The target is the nitrous oxide reductase accessory protein NosL, from Cyclobacterium.

Target sequence (residues cited without a prefix): MNRWYKYSLLQGCCLLVWSCSTSPEPINFGKDHCVNCKMKIVDPRFGGELVSSKGRVFKFDAIECLVPYLQEHATTDYAQVLAIAYDRPETLVDVQELVFERDSAYRSPMGGNVAAFTQAAAKEGKWMDWEEVKQTIGSPPNSTNY

Starting antibody Fv (heavy chain H: and light chain L:, each numbered sequentially): VH: DVQLQESGPSLVKPSQTLSLTCSVTGDLIRGQAWSWIRKFPGNRLEYMGYVEYDGNTEYNPSLKSRISITRDTSKNQYYLDLNSVTTEDTATYYCANLKNDYWGQGTLVTVSA VL: DIVLTQSPATLSVTPGNSVSLSCRASQSVYEHLHWYQQKSHESPRLLIKYASRLVSGIPSRFSGSGSGTDFTLSINSVETEDFGMYFCQQDESFPLTFGGGTKLEIK

Co-folded model of the target and the binder:
């Protein structure tokens, strides 16, 4: 009996266990907590969600909480990145399908004041895509680590 | 630099309301939890709850609605009210912002007849 | 509530030796477990965040490991300023909870 047979059997078994669900979960406003700031998620016009490739779901009360968490955990492989559409409250939408505007009038929960809109909510404005949002929001306003 | 300091009575009688003030140097920062935490004799820590800048709160269920945390952003202060105290509420009380690791120096409150 | 159980309750050590402090959670907190130090007559100070990330300004002799339910704080070559209380704290689930503490004292 040679050693090649034993190693082949071990490799074959490992190939059968990689299937995972990566479906998003609705945010339960008033009950769920933001994974970044640890506060209850209450404003249905804002929020976000990350889904890892292993199926773990991370919920956020605002884009300005999601982005710093994403940056601090950059080595995690995410299957989905979602935000609440301001024009469709409680509705999670892939960030690549959204446009974003920063304006103090939005008064987002953590003060980043970025709102996400579906493409159907066309209006004049200074729209950002998701990559621009990530560059604009590196850390929460007035936050310090000193 | 941000500094937190607790103030209030050091002795409270049973059945009364314990009231403490946290004074913050610098502004209360929006989007952060401004918390109260207490340490009992024997070194057990209990997270009591938070208020944030816009007035939203969340409290530890263990306090059975005896707790109220409020703030006054014009004074850069937030407050703890704990109703109907007993000797089991004797503890050192801290105000804290855990995100930034800001803590007050702590104030011992003794509940005694 | 998530219960954090720390062991041992008291750990006596001669300065220069290394120690490990244990924290066990009653259910998974993933990596959302933090370590604090509290010396006599001082407020708590954050040492390690997210199980293993050393806080800026904390000496490199401190390190953390673990995930899920079992966590360890390690101190290599304990110094006299390290004596005091050590607490783990979770923020995966509200209310936030602390462990019962480990007292590190001179042998």
């Amino acid at each position: 009996m040679n050693r090649w047979y034993k190693y082949s059997l071990l490799q074959g078994c490992c190939l059968l266990v990689w299937s995972c669900s990566t479906s998003p979960e609705p945010i339960n406003f008033g009950k769920d907590h933001c994974v970044n700031c640890k506060m209850k998620i209450v404003d249905p016009r804002f929020g976000g969600e990350l889904v890892s490739s292993k199926g773990r779901v991370f919920k956020f009360d605002a884009i300005e909480c999601l982005v710093p968490y994403l940056q601090e955990h950059a080595t995690t492989d995410y299957a989905q990145v979602l935000a609440i559409a301001y024009d469709r409250p409680e509705t999670l939408v892939d960030v690549q399908e959204l446009v974003f505007e920063r304006d103090s009038a939005y008064r987002s929960p953590m003060g980043g004041n970025v709102a996400a809109f579906t493409q159907a909510a066309a209006k004049e404005g200074k729209w950002m895509d998701w990559e621009e949002v990530k560059q604009t929001i590196g850390s929460p306003p007035n936050s310090t680590n000193y | 630099d941000v500094q937190l300091q607790e103030s209030g009575p050091s002795l409270v009688k049973p059945s009364q309301t314990l009231s403490l003030t946290c004074s913050v140097t610098g502004d209360l920062i929006r989007g952060q939890a401004w918390s109260w935490i207490r340490k009992f004799p024997g070194n057990r820590l209990e997270y009591m709850g938070y208020v944030e800048y816009d007035g939203n709160t969340e409290y530890n269920p263990s306090l059975k609605s005896r707790i109220s945390i409020t703030r006054d952003t014009s004074k850069n202060q937030y407050y703890l009210d704990l109703n109907s105290v007993t000797t089991e509420d004797t503890a050192t009380y801290y105000c804290a912002n855990l995100k930034n690791d800001y803590w007050g120096q702590g104030t011992l409150v003794t509940v005694s007849a | 509530d998530i219960v954090l159980t720390q062991s041992p309750a008291t750990l006596s050590v001669t300065p220069g030796n290394s120690v490990s402090l244990s924290c066990r959670a009653s259910q998974s907190v993933y990596e959302h477990l933090h370590w604090y130090q509290q010396k006599s007559h001082e407020s708590p100070r954050l040492l390690i965040k997210y199980a293993s990330r050393l806080v800026s300004g904390i000496p490199s002799r401190f390190s953390g490991s673990g995930s899920g339910t079992d966590f360890t704080l390690s101190i290599n070559s304990v110094e006299t300023e390290d004596f005091g209380m050590y607490f783990c704290q979770q923020d995966e689930s509200f209310p936030l909870t602390f462990g019962g503490g480990t007292k590190l004292e001179i042998k």

Every structure and binding outcome here comes from computation, not experiment.

## Mutant 1

Problem: Which way do H:R30Y, H:G31N, H:A33P and H:E52H together shift affinity?

Solution: Upward; affinity is predicted to rise. Tyrosine at H:30 removes a positive charge near the target's R107. H:N31 rests against M110 and G111, which glycine hardly reached, and H:P33 adds M110 to alanine's contact with M39. H:H52 keeps M39 and gains a hydrogen bond to the P109 backbone.

Less repulsion and a closer fit around the methionines probably help, though the pose shifts and no substitution is tested alone. All four enter the baseline.

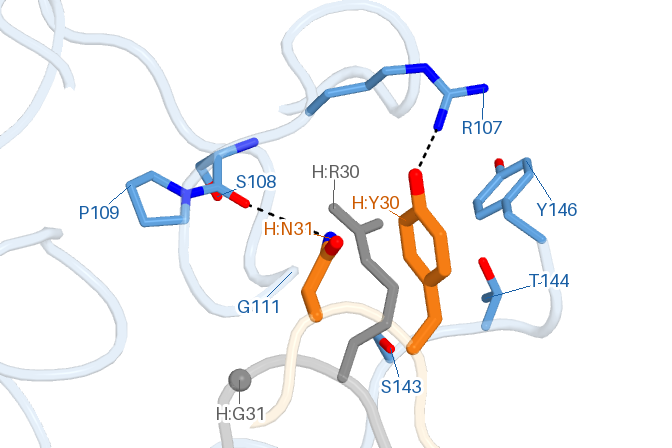
H:G31N and H:R30Y near R107, P109, G111 and S143, with old side chains gray, new ones orange and target residues blue. These views use one predicted model apiece and draw its polar contacts as dashes; the description keeps to bonds found in a majority of the models.

## Mutant 2

Problem: What is the verdict on H:D27G, H:Y30T, H:Q32N and L:Y50F: tighter, looser or the same?

Solution: Much looser, by prediction. The three CDR-H1 residues had little or no target contact, while L:Y50 lay against Y69 and H73. The mutant has no reliable pose, so we cannot tell whether the lost hydroxyl or an altered heavy-chain loop is responsible.

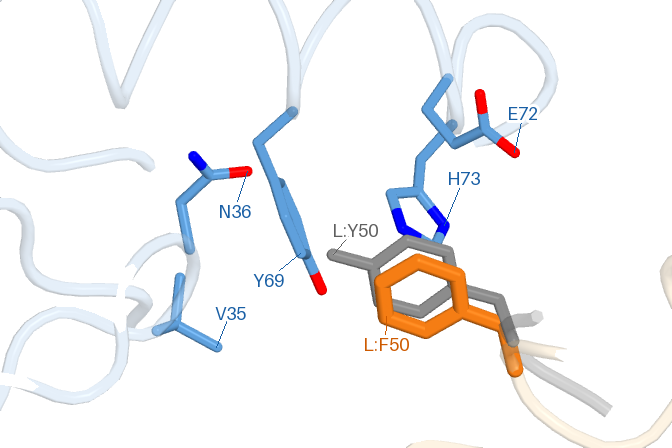
L:Y50F beside Y69, E72 and H73.

## Mutant 3

Problem: Is the combination of H:Y30I, H:E58D, H:N100P and L:Y30R deleterious?

Solution: Yes, it is predicted to be severely so, and no dependable complex emerges. In the baseline, H:E58 contacts H33 and K40, and L:Y30 leans on R56. Arginine could repel R56 and proline could distort CDR-H3, but neither explanation is isolated.

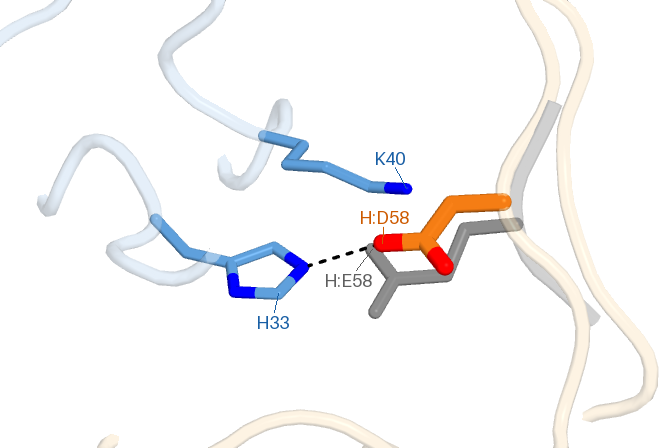
H:E58D beside H33 and K40.

## Mutant 4

Problem: Does H:E58D alone hurt or help?

Solution: It helps predicted binding. Aspartate, one carbon shorter, gives up packing against H33 but keeps the hydrogen bond to it and the contact with K40. Nearby, H:N56 and the H:T57 backbone form new hydrogen bonds with K40.

The shorter acid seems to let CDR-H2 settle against the target, outweighing the lost H:P33–M110 contact and L:K49–E72 salt bridge. H:D58 joins the baseline. A useful substitution can hide in a poor combination like mutant 3.

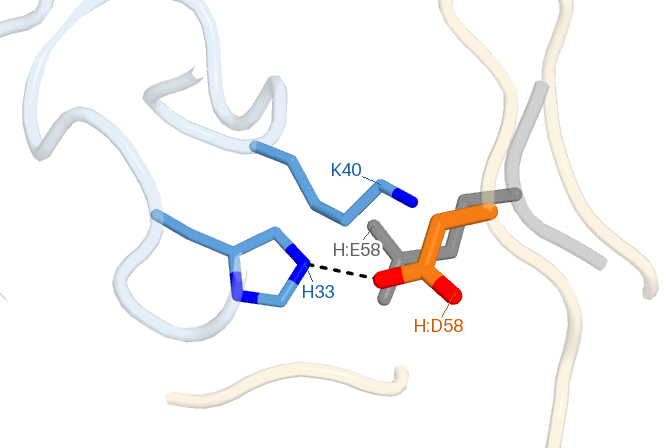
The single substitution H:E58D, with H33 and K40.

## Mutant 5

Problem: A quick check on H:Y50R with L:Y30F: gain, loss or wash?

Solution: A large predicted loss, with no trustworthy pose. H:Y50 both packed against M39 and hydrogen-bonded to the K40 backbone. Arginine replaces that ring with a flexible positive side chain near target lysines. This looks more disruptive than removing the hydroxyl from L:Y30, although the two are not separated.

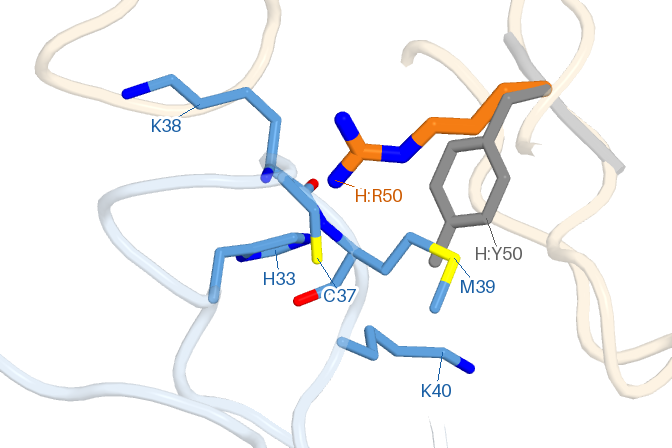
H:Y50R laid onto the baseline pose, near H33, K38, M39 and K40.

## Mutant 6

Problem: In which direction does L:E31R move affinity?

Solution: Downward; affinity likely drops. This CDR-L1 glutamate hydrogen-bonded to Y69 and H73, whereas arginine finds no lasting partner. Arginine's side chain donates hydrogen bonds and cannot replace a carboxylate as an acceptor. The returning L:K49–E72 salt bridge and added L:Y50–Y69 packing apparently do not compensate.

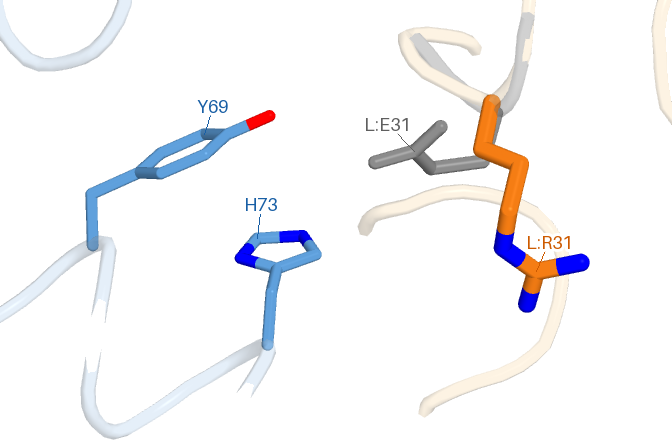
L:E31R beside Y69 and H73.

## Mutant 7

Problem: Do H:D58E, L:Y50L, L:R53K and L:F94Y make binding tighter, looser or the same?

Solution: Looser, in the model. Leucine only grazes E72 and H73, where L:Y50 packed. L:K53 keeps arginine's hydrogen bond to the E72 backbone but loses its salt bridge, while L:Y94 meets H33 as before. Thinner CDR-L2 contacts may contribute, as may undoing the favorable aspartate at H:58.

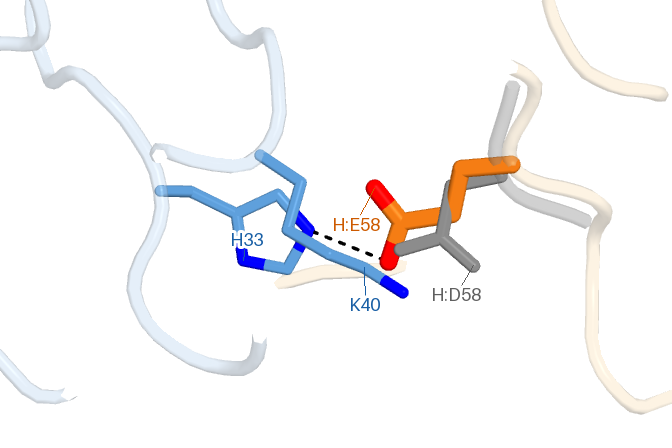
H:D58E beside H33 and K40.

## Mutant 8

Problem: Is H:D58S with L:H32W deleterious?

Solution: Yes, strongly, according to the prediction, which yields no convincing pose. Serine removes the negative charge beside H33 and K40. Tryptophan adds bulk where L:H32 packed against and hydrogen-bonded to Y69. Either could upset the fit.

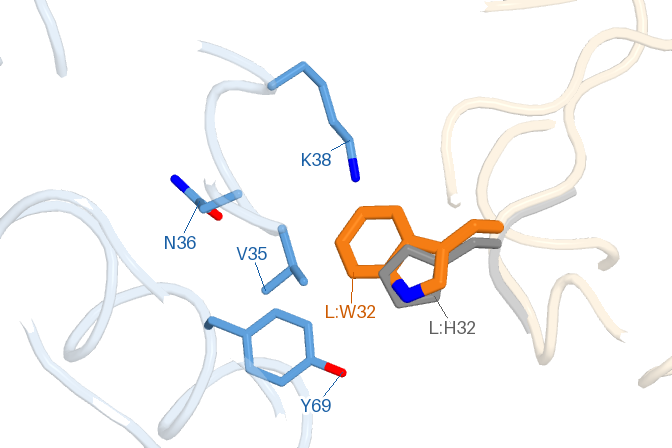
L:H32W among V35, N36, K38 and Y69.

## Mutant 9

Problem: Does L:E92R hurt or help?

Solution: Neither; predicted binding is about the same. This CDR-L3 position trades a salt bridge with R56 for a hydrogen bond to the V57 backbone. Elsewhere, H:N56 reaches M39, L:Y30 reaches F58, and L:K49 replaces L:R53 as the salt-bridge partner of E72. These exchanges seem to balance, and the baseline keeps glutamate.

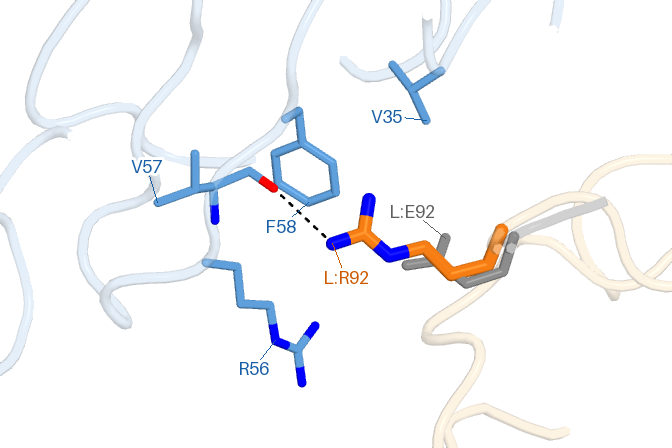
L:E92R near R56, V57 and F58.

## Mutant 10

Problem: Is H:I29H with L:Y30D a gain, a loss or a wash?

Solution: A predicted gain. L:Y30 simply rested against R56, while aspartate forms a salt bridge with it. L:H32 gains packing on F58, H:P33 recovers M110, and the E72 salt bridge passes from L:R53 to L:K49.

Neither residue at H:29 holds a contact with the target, so the new charge pair is the likelier cause, though an effect on loop shape remains possible. Both substitutions enter the baseline.

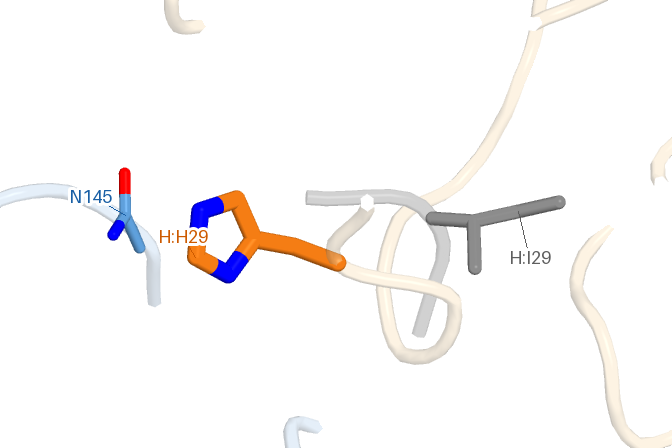
H:I29H near N145, with the previous binder laid onto the new pose.

## Mutant 11

Problem: Which way do H:N31F and L:Y50F shift affinity?

Solution: Downward; affinity is expected to fall sharply. H:F31 meets M110 and G111 just as asparagine did. L:F50 keeps E72 and H73 but loses Y69, while L:R53 regains its salt bridge and L:L96 reaches K38. These modest contact changes do not explain so large a drop.

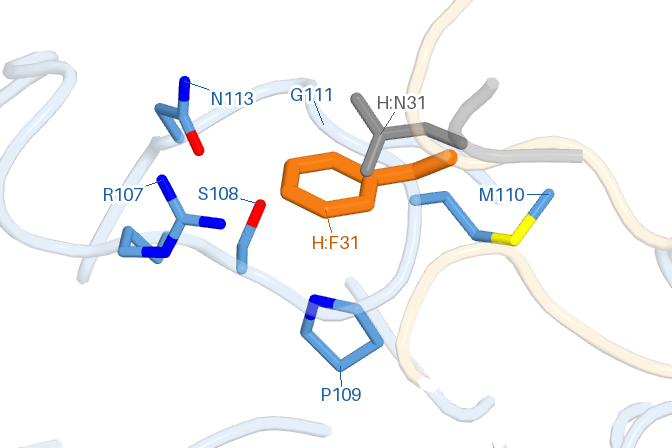
H:N31F beside P109, M110 and G111.

## Mutant 12

Problem: What is the verdict on H:Y50F, H:K99R, L:D30R and L:Y50F?

Solution: Far looser predicted binding, in a different pose. H:R99 leaves lysine's partner N36 for Q119, A122, K123 and W127. L:R30 pairs with E101 and D103 instead of R56, and the phenylalanines land on E124, K126 and W127. Reversing the charge facing R56 and removing the hydroxyl from H:Y50 may disfavor the original site. New contacts alone do not make a better interface.

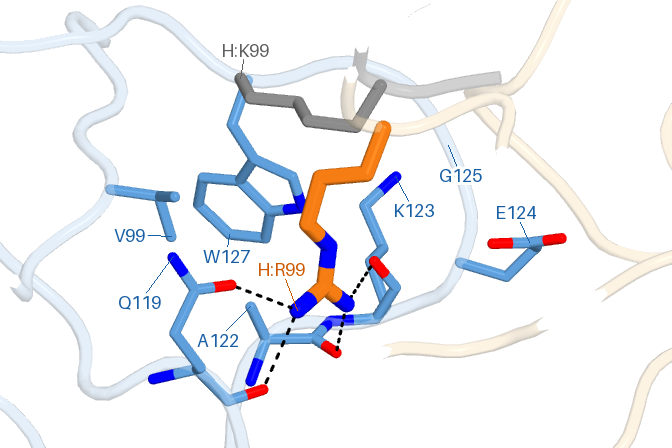
H:K99R near Q119, A122, K123 and W127, with the previous binder laid onto the new pose.

## Mutant 13

Problem: Is the set H:H29S, H:D58E, L:E31S and L:R53V deleterious?

Solution: Yes, heavily so in the model. Valine loses L:R53's hydrogen bond to the E72 backbone and most of its packing. With glutamate back at H:58, the H:N56 and H:T57 bonds to K40 disappear, mirroring mutant 4, and H:K99 lets go of N36. The serines change little directly, since L:E31 only skims H73 in this baseline. Both sides of the interface appear to weaken.

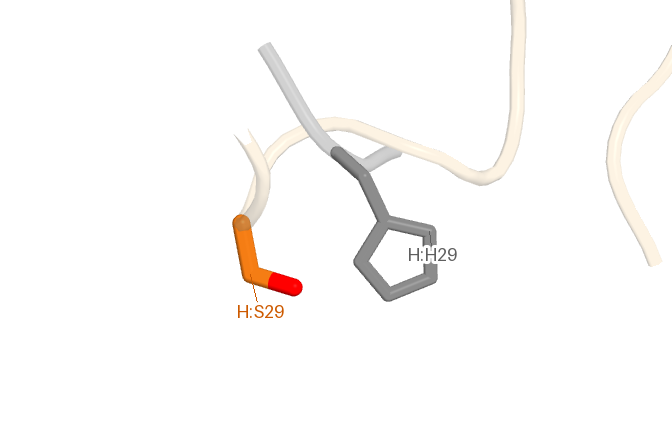
H:H29S, with the previous binder laid onto the new pose and no target residue near enough to draw.

## Mutant 14

Problem: Do H:H29S, H:Q32E, H:H52E and L:E92Y hurt or help?

Solution: They hurt predicted binding badly, leaving the pose uncertain. H:H52 supplied the hydrogen bond to P109 that the starting glutamate lacked, and tyrosine cannot reproduce L:E92's salt bridge with R56. Because L:92 tolerated arginine, losing that bridge is unlikely to be the whole explanation.

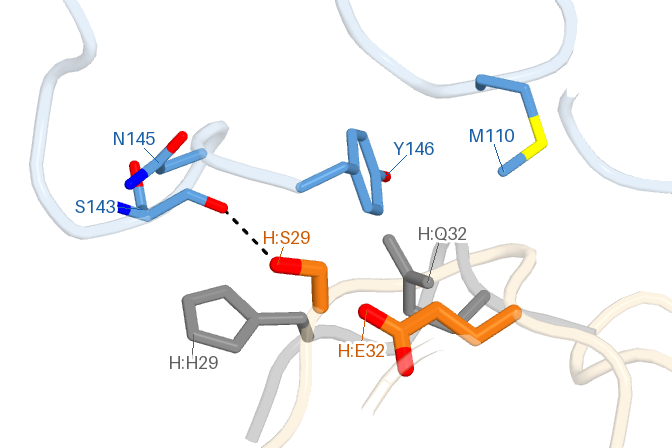
H:H29S and H:Q32E near M110, S143, N145 and Y146.

## Mutant 15

Problem: Gain, loss or wash for H:P33Q, H:N56K, H:D58S and L:D30G?

Solution: A steep predicted loss, without a credible pose. Every replaced residue had a role: H:P33 against M39 and M110, H:N56 and H:D58 at K40, and L:D30 at R56. Removing acids and adding a lysine probably suits these positive partners poorly.

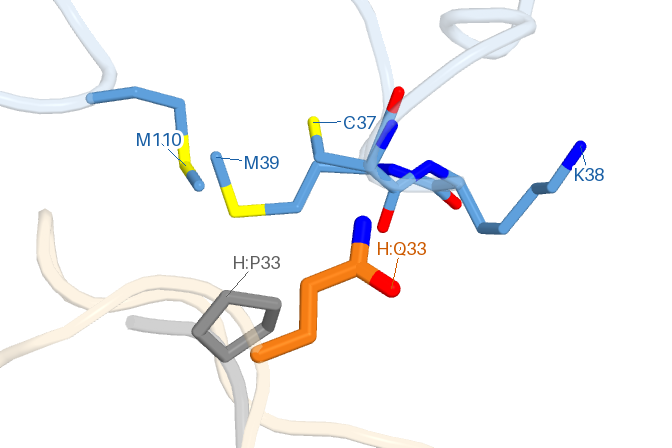
H:P33Q laid onto the baseline pose, near M39 and M110.

## Mutant 16

Problem: Which way do H:N56Q, H:D58E, H:N100D and L:F94Y move affinity?

Solution: Downward; affinity likely drops a long way. H:Q56 keeps the K40 backbone bond and adds packing on M39 and V42, but H:E58 and H:T57 lose their hold on K40. H:D100 loses asparagine's faint contact with T144 and N145, and L:Y94 still meets H33. Longer side chains may crowd CDR-H2, though no single cause is established.

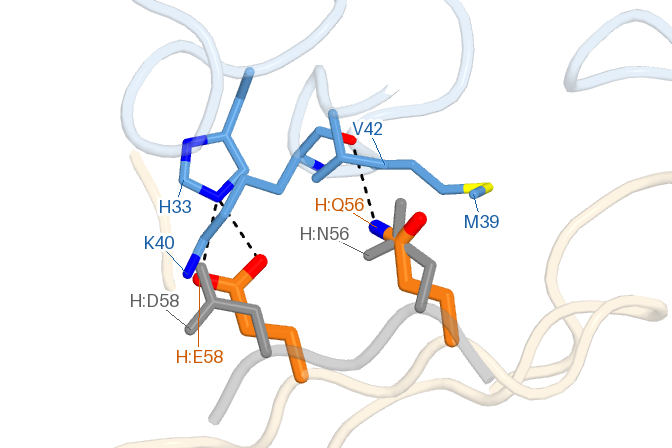
H:N56Q and H:D58E near H33, M39, K40 and V42.

## What the predictions favor

The best design is mutant 10, carrying H:I29H, H:R30Y, H:G31N, H:A33P, H:E52H, H:E58D and L:Y30D. It has a confidently modelled interface and is predicted to bind far better than the start.

Its sequence: VH: DVQLQESGPSLVKPSQTLSLTCSVTGDLHYNQPWSWIRKFPGNRLEYMGYVHYDGNTDYNPSLKSRISITRDTSKNQYYLDLNSVTTEDTATYYCANLKNDYWGQGTLVTVSA VL: DIVLTQSPATLSVTPGNSVSLSCRASQSVDEHLHWYQQKSHESPRLLIKYASRLVSGIPSRFSGSGSGTDFTLSINSVETEDFGMYFCQQDESFPLTFGGGTKLEIK

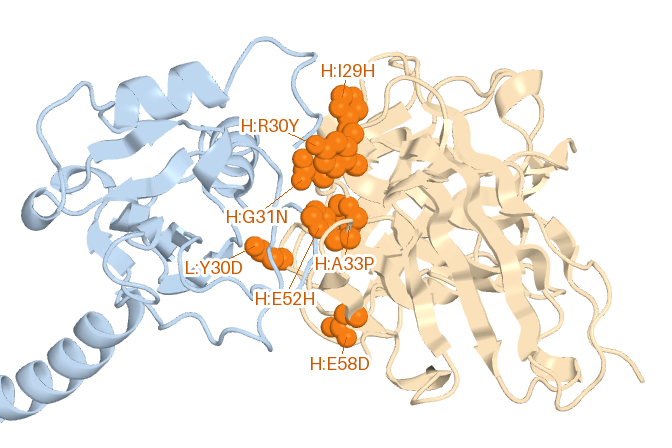
The final complex, with the target pale blue, the binder pale orange and the side chains changed from the start as orange spheres.

On the heavy chain, the predictions favor close packing around M39 and M110 by H:N31, H:P33, H:Y50 and H:H52, with hydrogen bonds to the K40 and P109 backbones. The clearest preference is for a short acid at H:58, facing H33 and K40 alongside H:N56 and H:T57. H:K99 adds a hydrogen bond to N36.

On the light chain, they favor acids facing positive residues: L:D30 at R56 and L:D91 at K38, although L:91 is never varied. L:E92 also pairs with R56 but tolerates arginine. E72 takes the basic L:K49 and L:R53, while the rings of L:H32 and L:Y50 cover Y69 and its neighbors, and L:F94 meets H33.

The predictions argue against arginine at L:31 and glutamate at H:58. With evidence only from combined substitutions, they also discourage arginine at L:30, extra bulk at H:31 or L:32, and replacing L:R53 or either chain's Y50.